# Mutations in a minibinder against a Tumebacillus amidase domain protein

The target is an N-acetylmuramoyl-L-alanine amidase domain-containing protein from Tumebacillus.

Target sequence: MGEFAGIVLHDSACPARTRAGFDFYVCKDGTVVTSQDFLDDDHVHVCVEGDFSEPIENMGLVREQMFVLVKLVLRLSSAFKFDPEKLMAHGDLCPGVEFPWHELKIRIDRPPH

Starting binder sequence: LVKEVARRVKEALRREGYRLIDEEIDKSSGNQRIYWLKRGEQLKLVFIDAKGEVDIFAAIPLNQ

Co-folded model of the target and the binder:
């Protein structure tokens, strides 16, 4: 099993996600939680710890979290040969509307050395 | 070679007490490798690409 079309992003506040697992979960400290088993044949599911539904001072992506997320997306896209810009939201409110999509996509487009 | 880089990384982590618990090889490339290595509650998630470039993530297992 290794042909994925892309990555589906979630945040940790999504109610629908409480019933389904994830393949990778990026903690606020940058630690990755992983199960070794892929849940979906079509997309890799990556959850980001945080509630992005409201603009709260400390609810954005932490610098370490953003760094790890960017690297994980790039490495997964390389490992499974899909376009790293094939990032899609789980739903309209997952991740929440305050998720920094623009910054994430800029960093993926200009990866670190 | 990807195989030689993988061997050396696995041996280095084994010497640090990590044990390989799973791996994934991308069948479409034949060279891409993902490894899960565990020492107690600590997990290393290792990516090795076709050029032999290695990235290692600090991780923990979801399963108990």
């Amino acid at each position: 099993m290794g042909e994925f079309a892309g990555i589906v992003l979630h945040d940790s506040a999504c109610p629908a996600r409480t019933r389904a697992g994830f393949d990778f979960y990026v903690c606020k400290d940058g630690t990755v939680v992983t199960s070794q088993d892929f849940l979906d044949d079509d997309h890799v599911h990556v959850c980001v710890e945080g509630d992005f539904s409201e603009p709260i001072e400390n609810m954005g992506l932490v610098r370490e979290q953003m760094f790890v997320l960017v690297k994980l997306v790039l490495r997964l896209s390389s490992a499974f040969k899909f376009d790293p810009e094939k990032l899609m939201a789980h739903g309209d409110l997952c991740p929440g509307v305050e998720f920094p999509w623009h910054e994430l996509k800029i960093r993926i487009d200009r990866p670190p050395h | 070679l990807v195989k030689e880089v993988a061997r050396r990384v696995k041996e280095a982590l084994r010497r640090e007490g990590y044990r390989l618990i799973d791996e994934e090889i991308d069948k479409s490339s034949g060279n891409q490798r993902i490894y899960w290595l565990k020492r107690g509650e600590q997990l290393k998630l290792v990516f090795i690409d076709a050029k032999g470039e290695v990235d290692i993530f600090a991780a923990i297992p979801l399963n108990q």

All structures and changes in binding described here are computed predictions, not laboratory measurements.

## Variant 1: A to K at position 58

Q: In the starting binder, our first reference, A58 on strand 4 forms a backbone hydrogen bond with target V32. If lysine goes in here, is the complex more or less stable?

A: More stable, by prediction, and this variant becomes the reference. K58 keeps the backbone bond, and binder I21 now rests against target Q36. The lysine side chain gains no contact, so the cause is unclear.

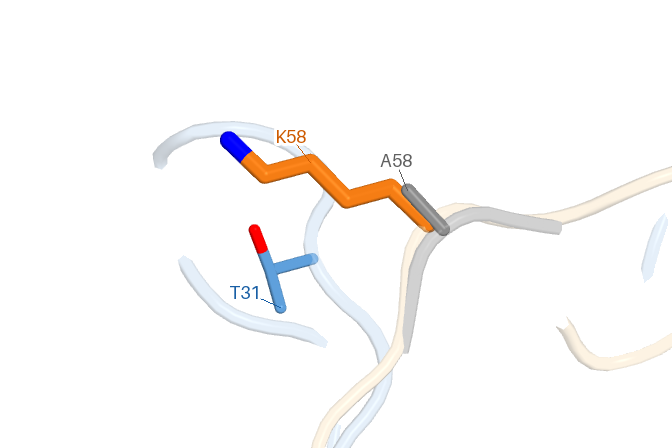
A to K at position 58 near target T31, with the old side chain gray, the new one orange and the target's residues blue. Only one of the repeated predictions is pictured each time, with dashes for its possible hydrogen bonds; the text goes by what most predictions agree on, which may be fewer bonds.

## Variant 2: K to E at position 58

Q: Binder K58 holds target V32 through its backbone. Does reversing its charge with glutamate enhance binding?

A: No, predicted binding is essentially unaltered, and K58 stays. Glutamate makes the same backbone bond. Charge seems to matter little here, and both long side chains may simply suit this strand position better than alanine.

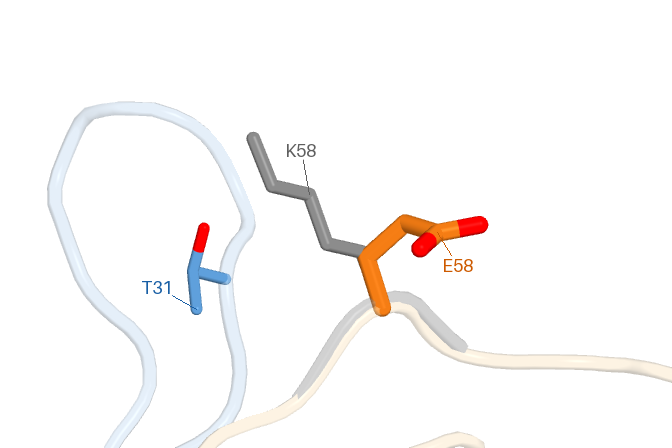
K to E at position 58, beside target T31.

## Variant 3: E to G at position 24 and F to A at position 57

Q: Binder E24 on strand 1 only grazes target F80, while F57 on strand 4 nestles among target V32, V68, K71 and L72. Is the target bound less tightly after they become glycine and alanine, respectively?

A: Yes, far less tightly in the prediction, so the reference stands. The binder cannot be placed reliably on the target. Losing the aromatic ring probably empties a hydrophobic patch, but glycine can also weaken a strand, and this variant cannot separate the two effects.

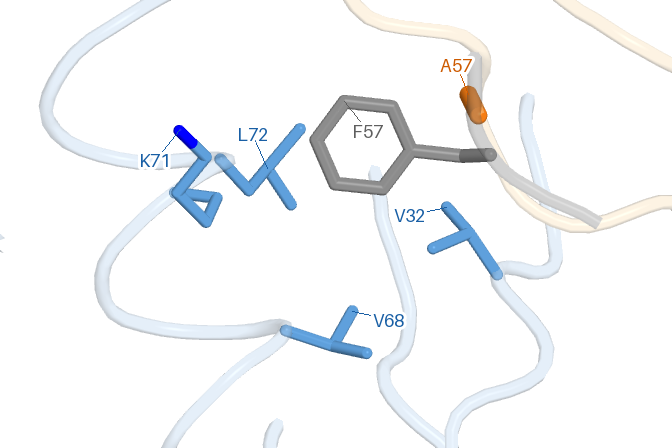
F to A at position 57, overlaid on the reference pose, with target V32, V68, K71 and L72.

## Variant 4: D to V at position 55 and A to H at position 59

Q: On binder strand 4, D55 forms salt bridges with target K71 and R75, and A59 lies against target V32. Does a variant with V55 and H59 outperform the reference at binding?

A: No, it is predicted to underperform by a wide margin and is set aside. No dependable pose emerges. Valine cannot form salt bridges, and histidine may crowd target V32, so either mutation or both could be responsible.

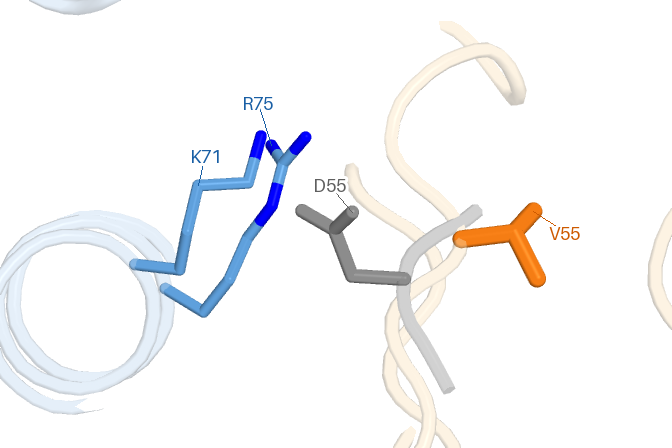
D to V at position 55, overlaid on the reference pose, with target K71 and R75.

## Variant 5: D to A at position 22

Q: Binder D22 on strand 1 leans on target Q36. Would you expect alanine here to destabilise the complex?

A: No, the complex is predicted to be stabilised, and A22 joins K58 in the reference. Alanine still touches target Q36, though binder I21 no longer does. Binder Q32 trades a hydrogen bond to the target S78 backbone for contact with target A79. In the starting design D22 lies near target D37, so removing its negative charge plausibly relieves repulsion.

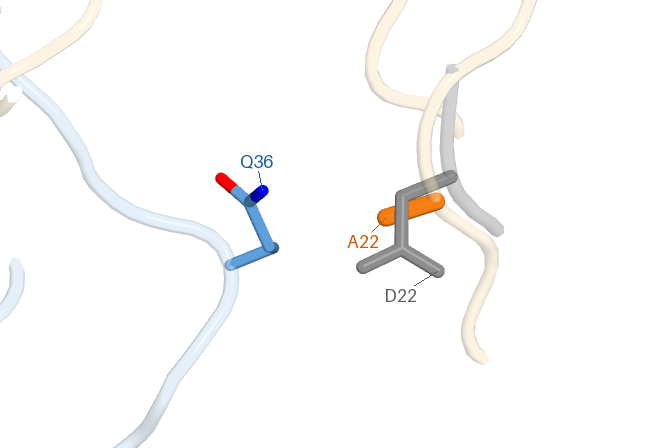
D to A at position 22, beside target Q36.

## Variant 6: I to F at position 34

Q: Binder I34 on strand 2 sits against target A79 and F80. Does a mutation to phenylalanine reduce binding?

A: Yes, it reduces predicted binding, so I34 stays. The ring keeps target F80 and reaches F24 but leaves A79. Its neighbours shift too: binder Q32 loses target A79, and binder W36 moves its hydrogen bond from target T34 to the S35 backbone. Although binder E24 and L45 gain contacts, the larger side chain may fit this space less well.

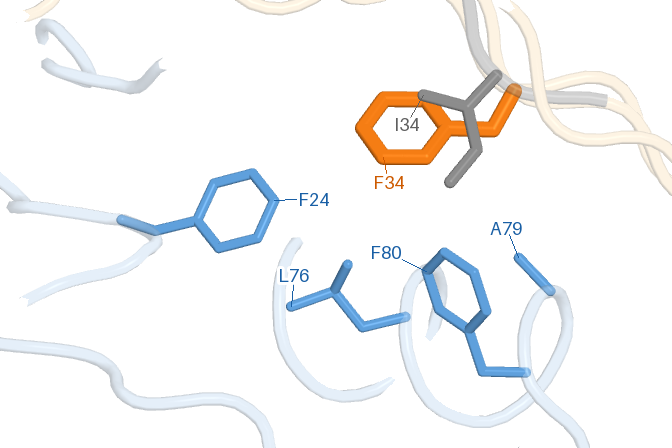
I to F at position 34, among target F24, L76, A79 and F80.

## Variant 7: E to K at position 16

Q: Binder E16 on helix 1 has no lasting contact with the target. With lysine in its place, is the complex more or less stable?

A: About equally stable, as modelled, and the reference is unchanged. K16 does not engage the target either, which probably explains why the charge reversal matters so little.

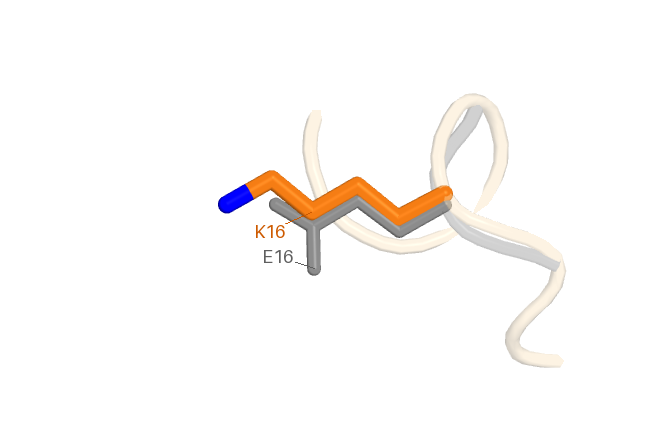
E to K at position 16, with no target residue close enough to show.

## Variant 8: A to I at position 59

Q: The methyl group of binder A59, on strand 4, meets target V32. Does the isoleucine variant enhance binding?

A: No, it sharply reduces predicted binding, and A59 is retained. The complex has no trustworthy pose. Isoleucine is hydrophobic like alanine, so bulk is the likely problem where this strand pairs with the target. That also fits the histidine in variant 4, although it came with a second mutation.

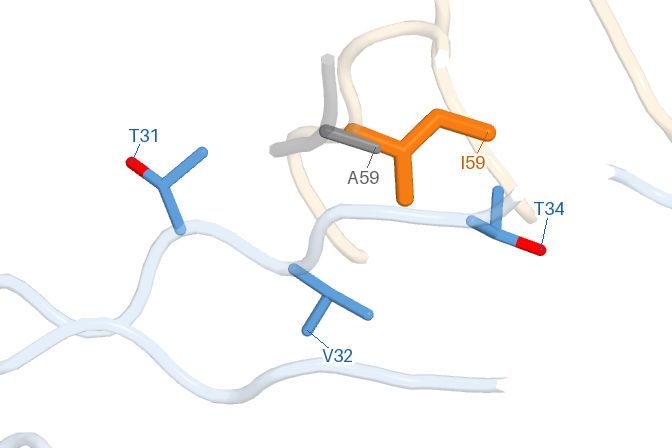
A to I at position 59, with target T31, V32 and T34.

## Variant 9: K to Y at position 27

Q: K27, in a binder loop, just brushes target M1. Is the target bound less tightly after a change to tyrosine?

A: No, about equally tightly by prediction, so K27 stays. Y27 finds no steady partner, while binder Q32 swaps its contact with target A79 for a hydrogen bond to the S78 backbone. The ring apparently adds little without a surface to rest on.

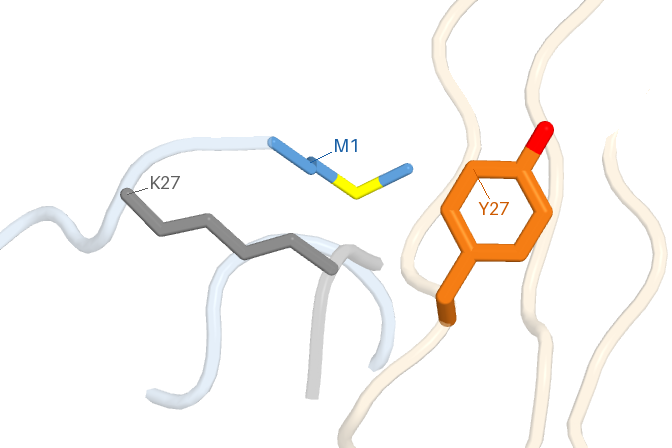
K to Y at position 27, near target M1.

## Variant 10: D to I at position 26 and Q to R at position 64

Q: Binder D26 on strand 1 forms a salt bridge with target K81, while the binder's C-terminal Q64 has no regular contact. Does a variant with I26 and R64 outperform the reference?

A: Yes, it is predicted to outperform it, and both mutations enter the reference. I26 gives up the salt bridge to lie against target A79 and F80. R64 forms a salt bridge with target D23, hydrogen bonds to S35 and to the backbones of A20, F22 and D37, and rests on L39.

Binder S28 and S29 also gain hydrogen bonds to target K81 and A79, respectively, while binder I34 loses target A79 and binder W36 loses its bond to target T34. Isoleucine suits a nonpolar patch, and arginine suits a site rich in oxygen atoms. Both may help, but neither is tested alone.

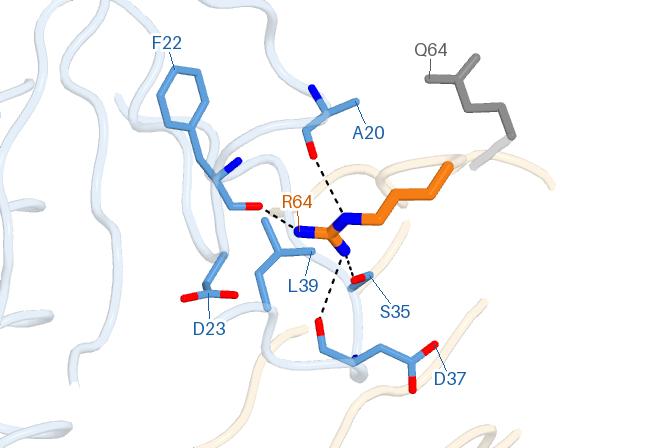
Q to R at position 64, with the old binder overlaid on the new pose, among target A20, F22, D23, S35, D37 and L39.

## Variant 11: D to S at position 49

Q: Binder D49 on strand 3 forms a salt bridge with target R75. Would you expect serine to destabilise the complex?

A: No, computed stability stays about the same, and D49 remains. Serine makes only glancing contact with R75, while binder E24 and I60 pick up target M1 and V33, respectively. The bridge may be dispensable because binder D55 also pairs with R75.

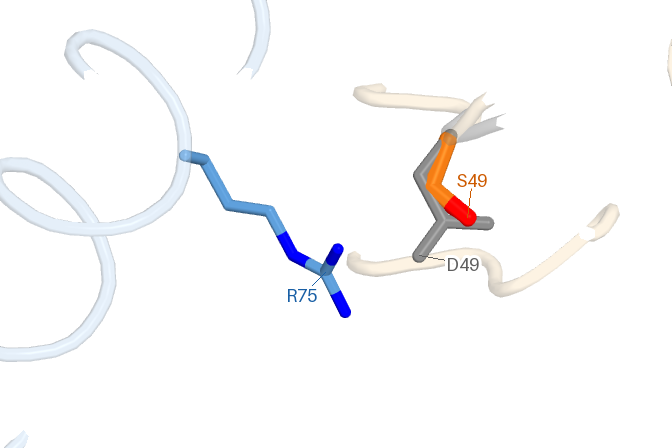
D to S at position 49, beside target R75.

## Variant 12: P to E at position 61

Q: Binder P61 on strand 4 lightly touches target V33 and T34. Does replacing it with glutamate reduce binding?

A: No, predicted binding holds, and the reference keeps P61. Glutamate touches the same residues just as lightly. Contacts appear elsewhere, including a hydrogen bond from binder W36 to target T34, but neither side chain at position 61 seems to contribute much.

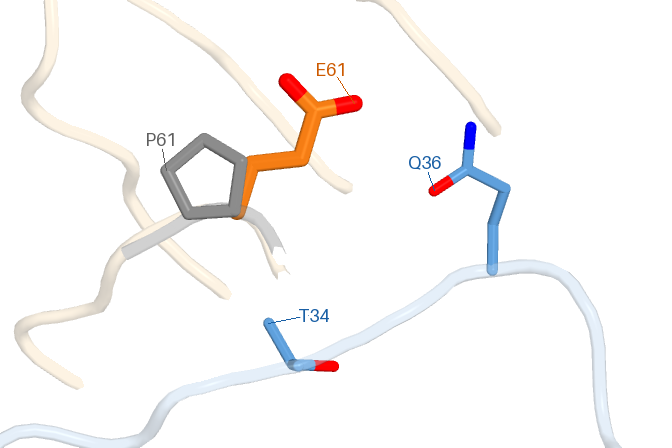
P to E at position 61, near target T34 and Q36.

## Variant 13: L to V at position 43

Q: Binder L43 on strand 3 skims target T34. If the smaller valine goes in, is the complex more or less stable?

A: About equally stable in the model, so L43 stays. V43 also skims T34, while binder W36 gains contact with target T34 and binder I60 with target V33. Position 43 is probably too peripheral for this trimming to matter.

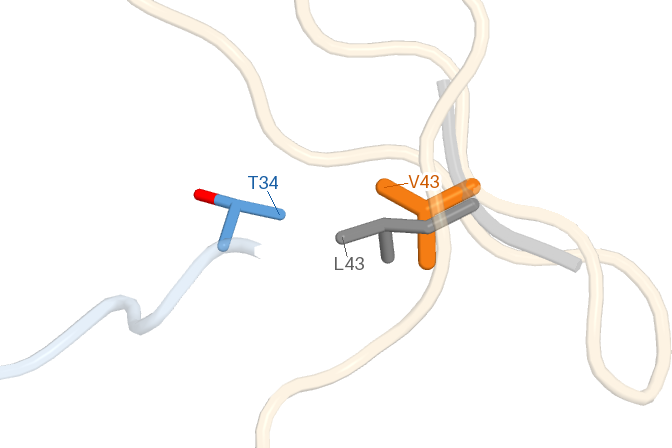
L to V at position 43, near target T34.

## Variant 14: L to F at position 62

Q: L62, in the binder's tail, contacts target A20, V33, T34 and S35 and shares a backbone hydrogen bond with T34. Does the phenylalanine variant enhance binding?

A: No, modelled binding is effectively unaltered, and L62 is kept. The ring leaves target A20 and adds F22, D23, F24 and Y25 to the remaining contacts. However, binder R64 loses its salt bridge with target D23, which may cancel any benefit from the broader packing.

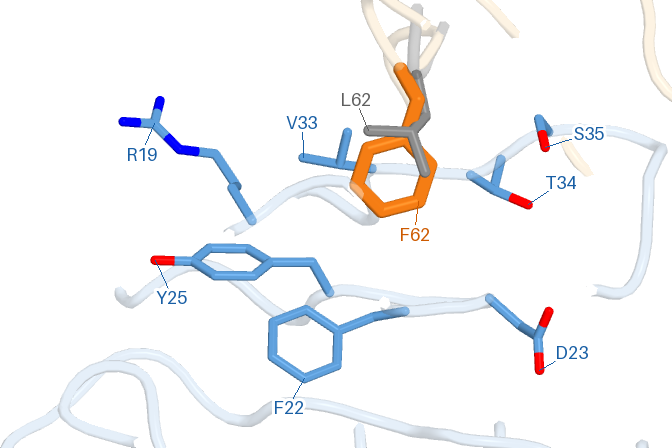
L to F at position 62, among target R19, F22, D23, Y25, V33, T34 and S35.

## Variant 15: E to N at position 53

Q: In the reference, binder E53 on strand 4 has only marginal contact with target R75. Is the target bound less tightly after a change to asparagine?

A: No, it is predicted to be bound about as tightly, and E53 remains. N53 is similarly marginal, and binder R64 loses its hydrogen bond to the target A20 backbone. The charge at position 53 may be redundant with binder D49 and D55 present.

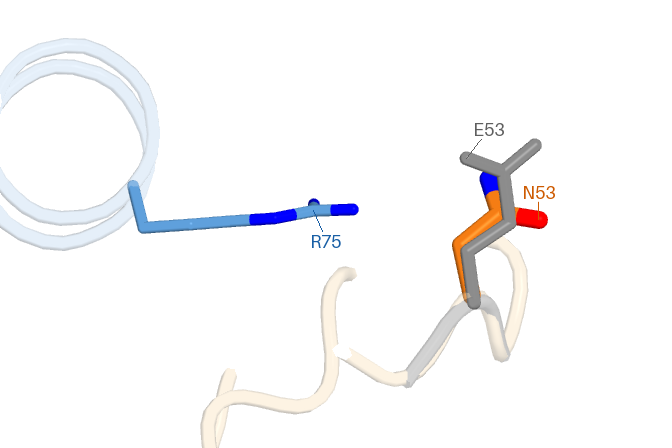
E to N at position 53, near target R75.

## Variant 16: F to V at position 57

Q: Binder F57 on strand 4 fills the space between target V32, V68, K71 and L72. Does the valine variant outperform the reference?

A: No, its predicted binding falls far short, so F57 stays. The binder adopts a different pose, in which V57 merely grazes target Q36. Valine is hydrophobic and favors strands, but it is probably too short to fill the ring's site. This agrees with variant 3, where alanine came with another mutation.

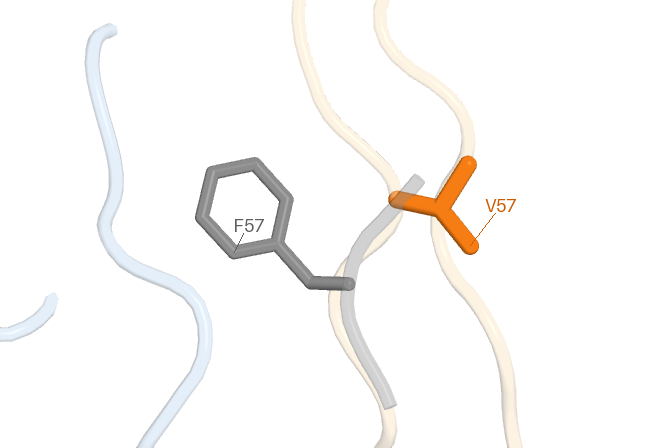
F to V at position 57, with the old binder overlaid on the new pose and no target residue close enough to show.

## The final design and what the target wants

Variant 10 is the best design overall, with far better predicted binding than the start. It carries D to A at position 22, D to I at position 26, A to K at position 58 and Q to R at position 64.

Final binder sequence: LVKEVARRVKEALRREGYRLIAEEIIKSSGNQRIYWLKRGEQLKLVFIDAKGEVDIFKAIPLNR

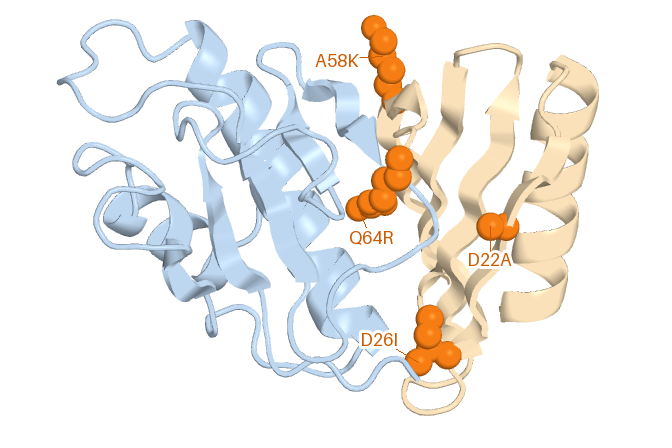
The final complex, with the target pale blue, the binder pale orange and side chains that differ from the start as orange spheres.

The predictions favor a binder whose backbone at positions 58, 60 and 62 pairs with the target strand at V32 and T34. Alongside that pairing, they favor a large aromatic residue at 57, a small one at 59, and lysine or glutamate over alanine at 58. Binder F47 covers target L72, R75 and L76, and binder D55 pairs with target K71 and R75, though neither is tested alone.

Around this core, the predictions prefer alanine to aspartate at binder position 22 and isoleucine to phenylalanine at 34. They also favor hydrophobic I26 by target A79 and F80 together with R64 by target D23. Binder positions 16, 27, 43, 49, 53, 61 and 62 each tolerate the mutation tried, without clear gain. The changes they most disfavor are shrinking the side chain at 57 and adding bulk at 59.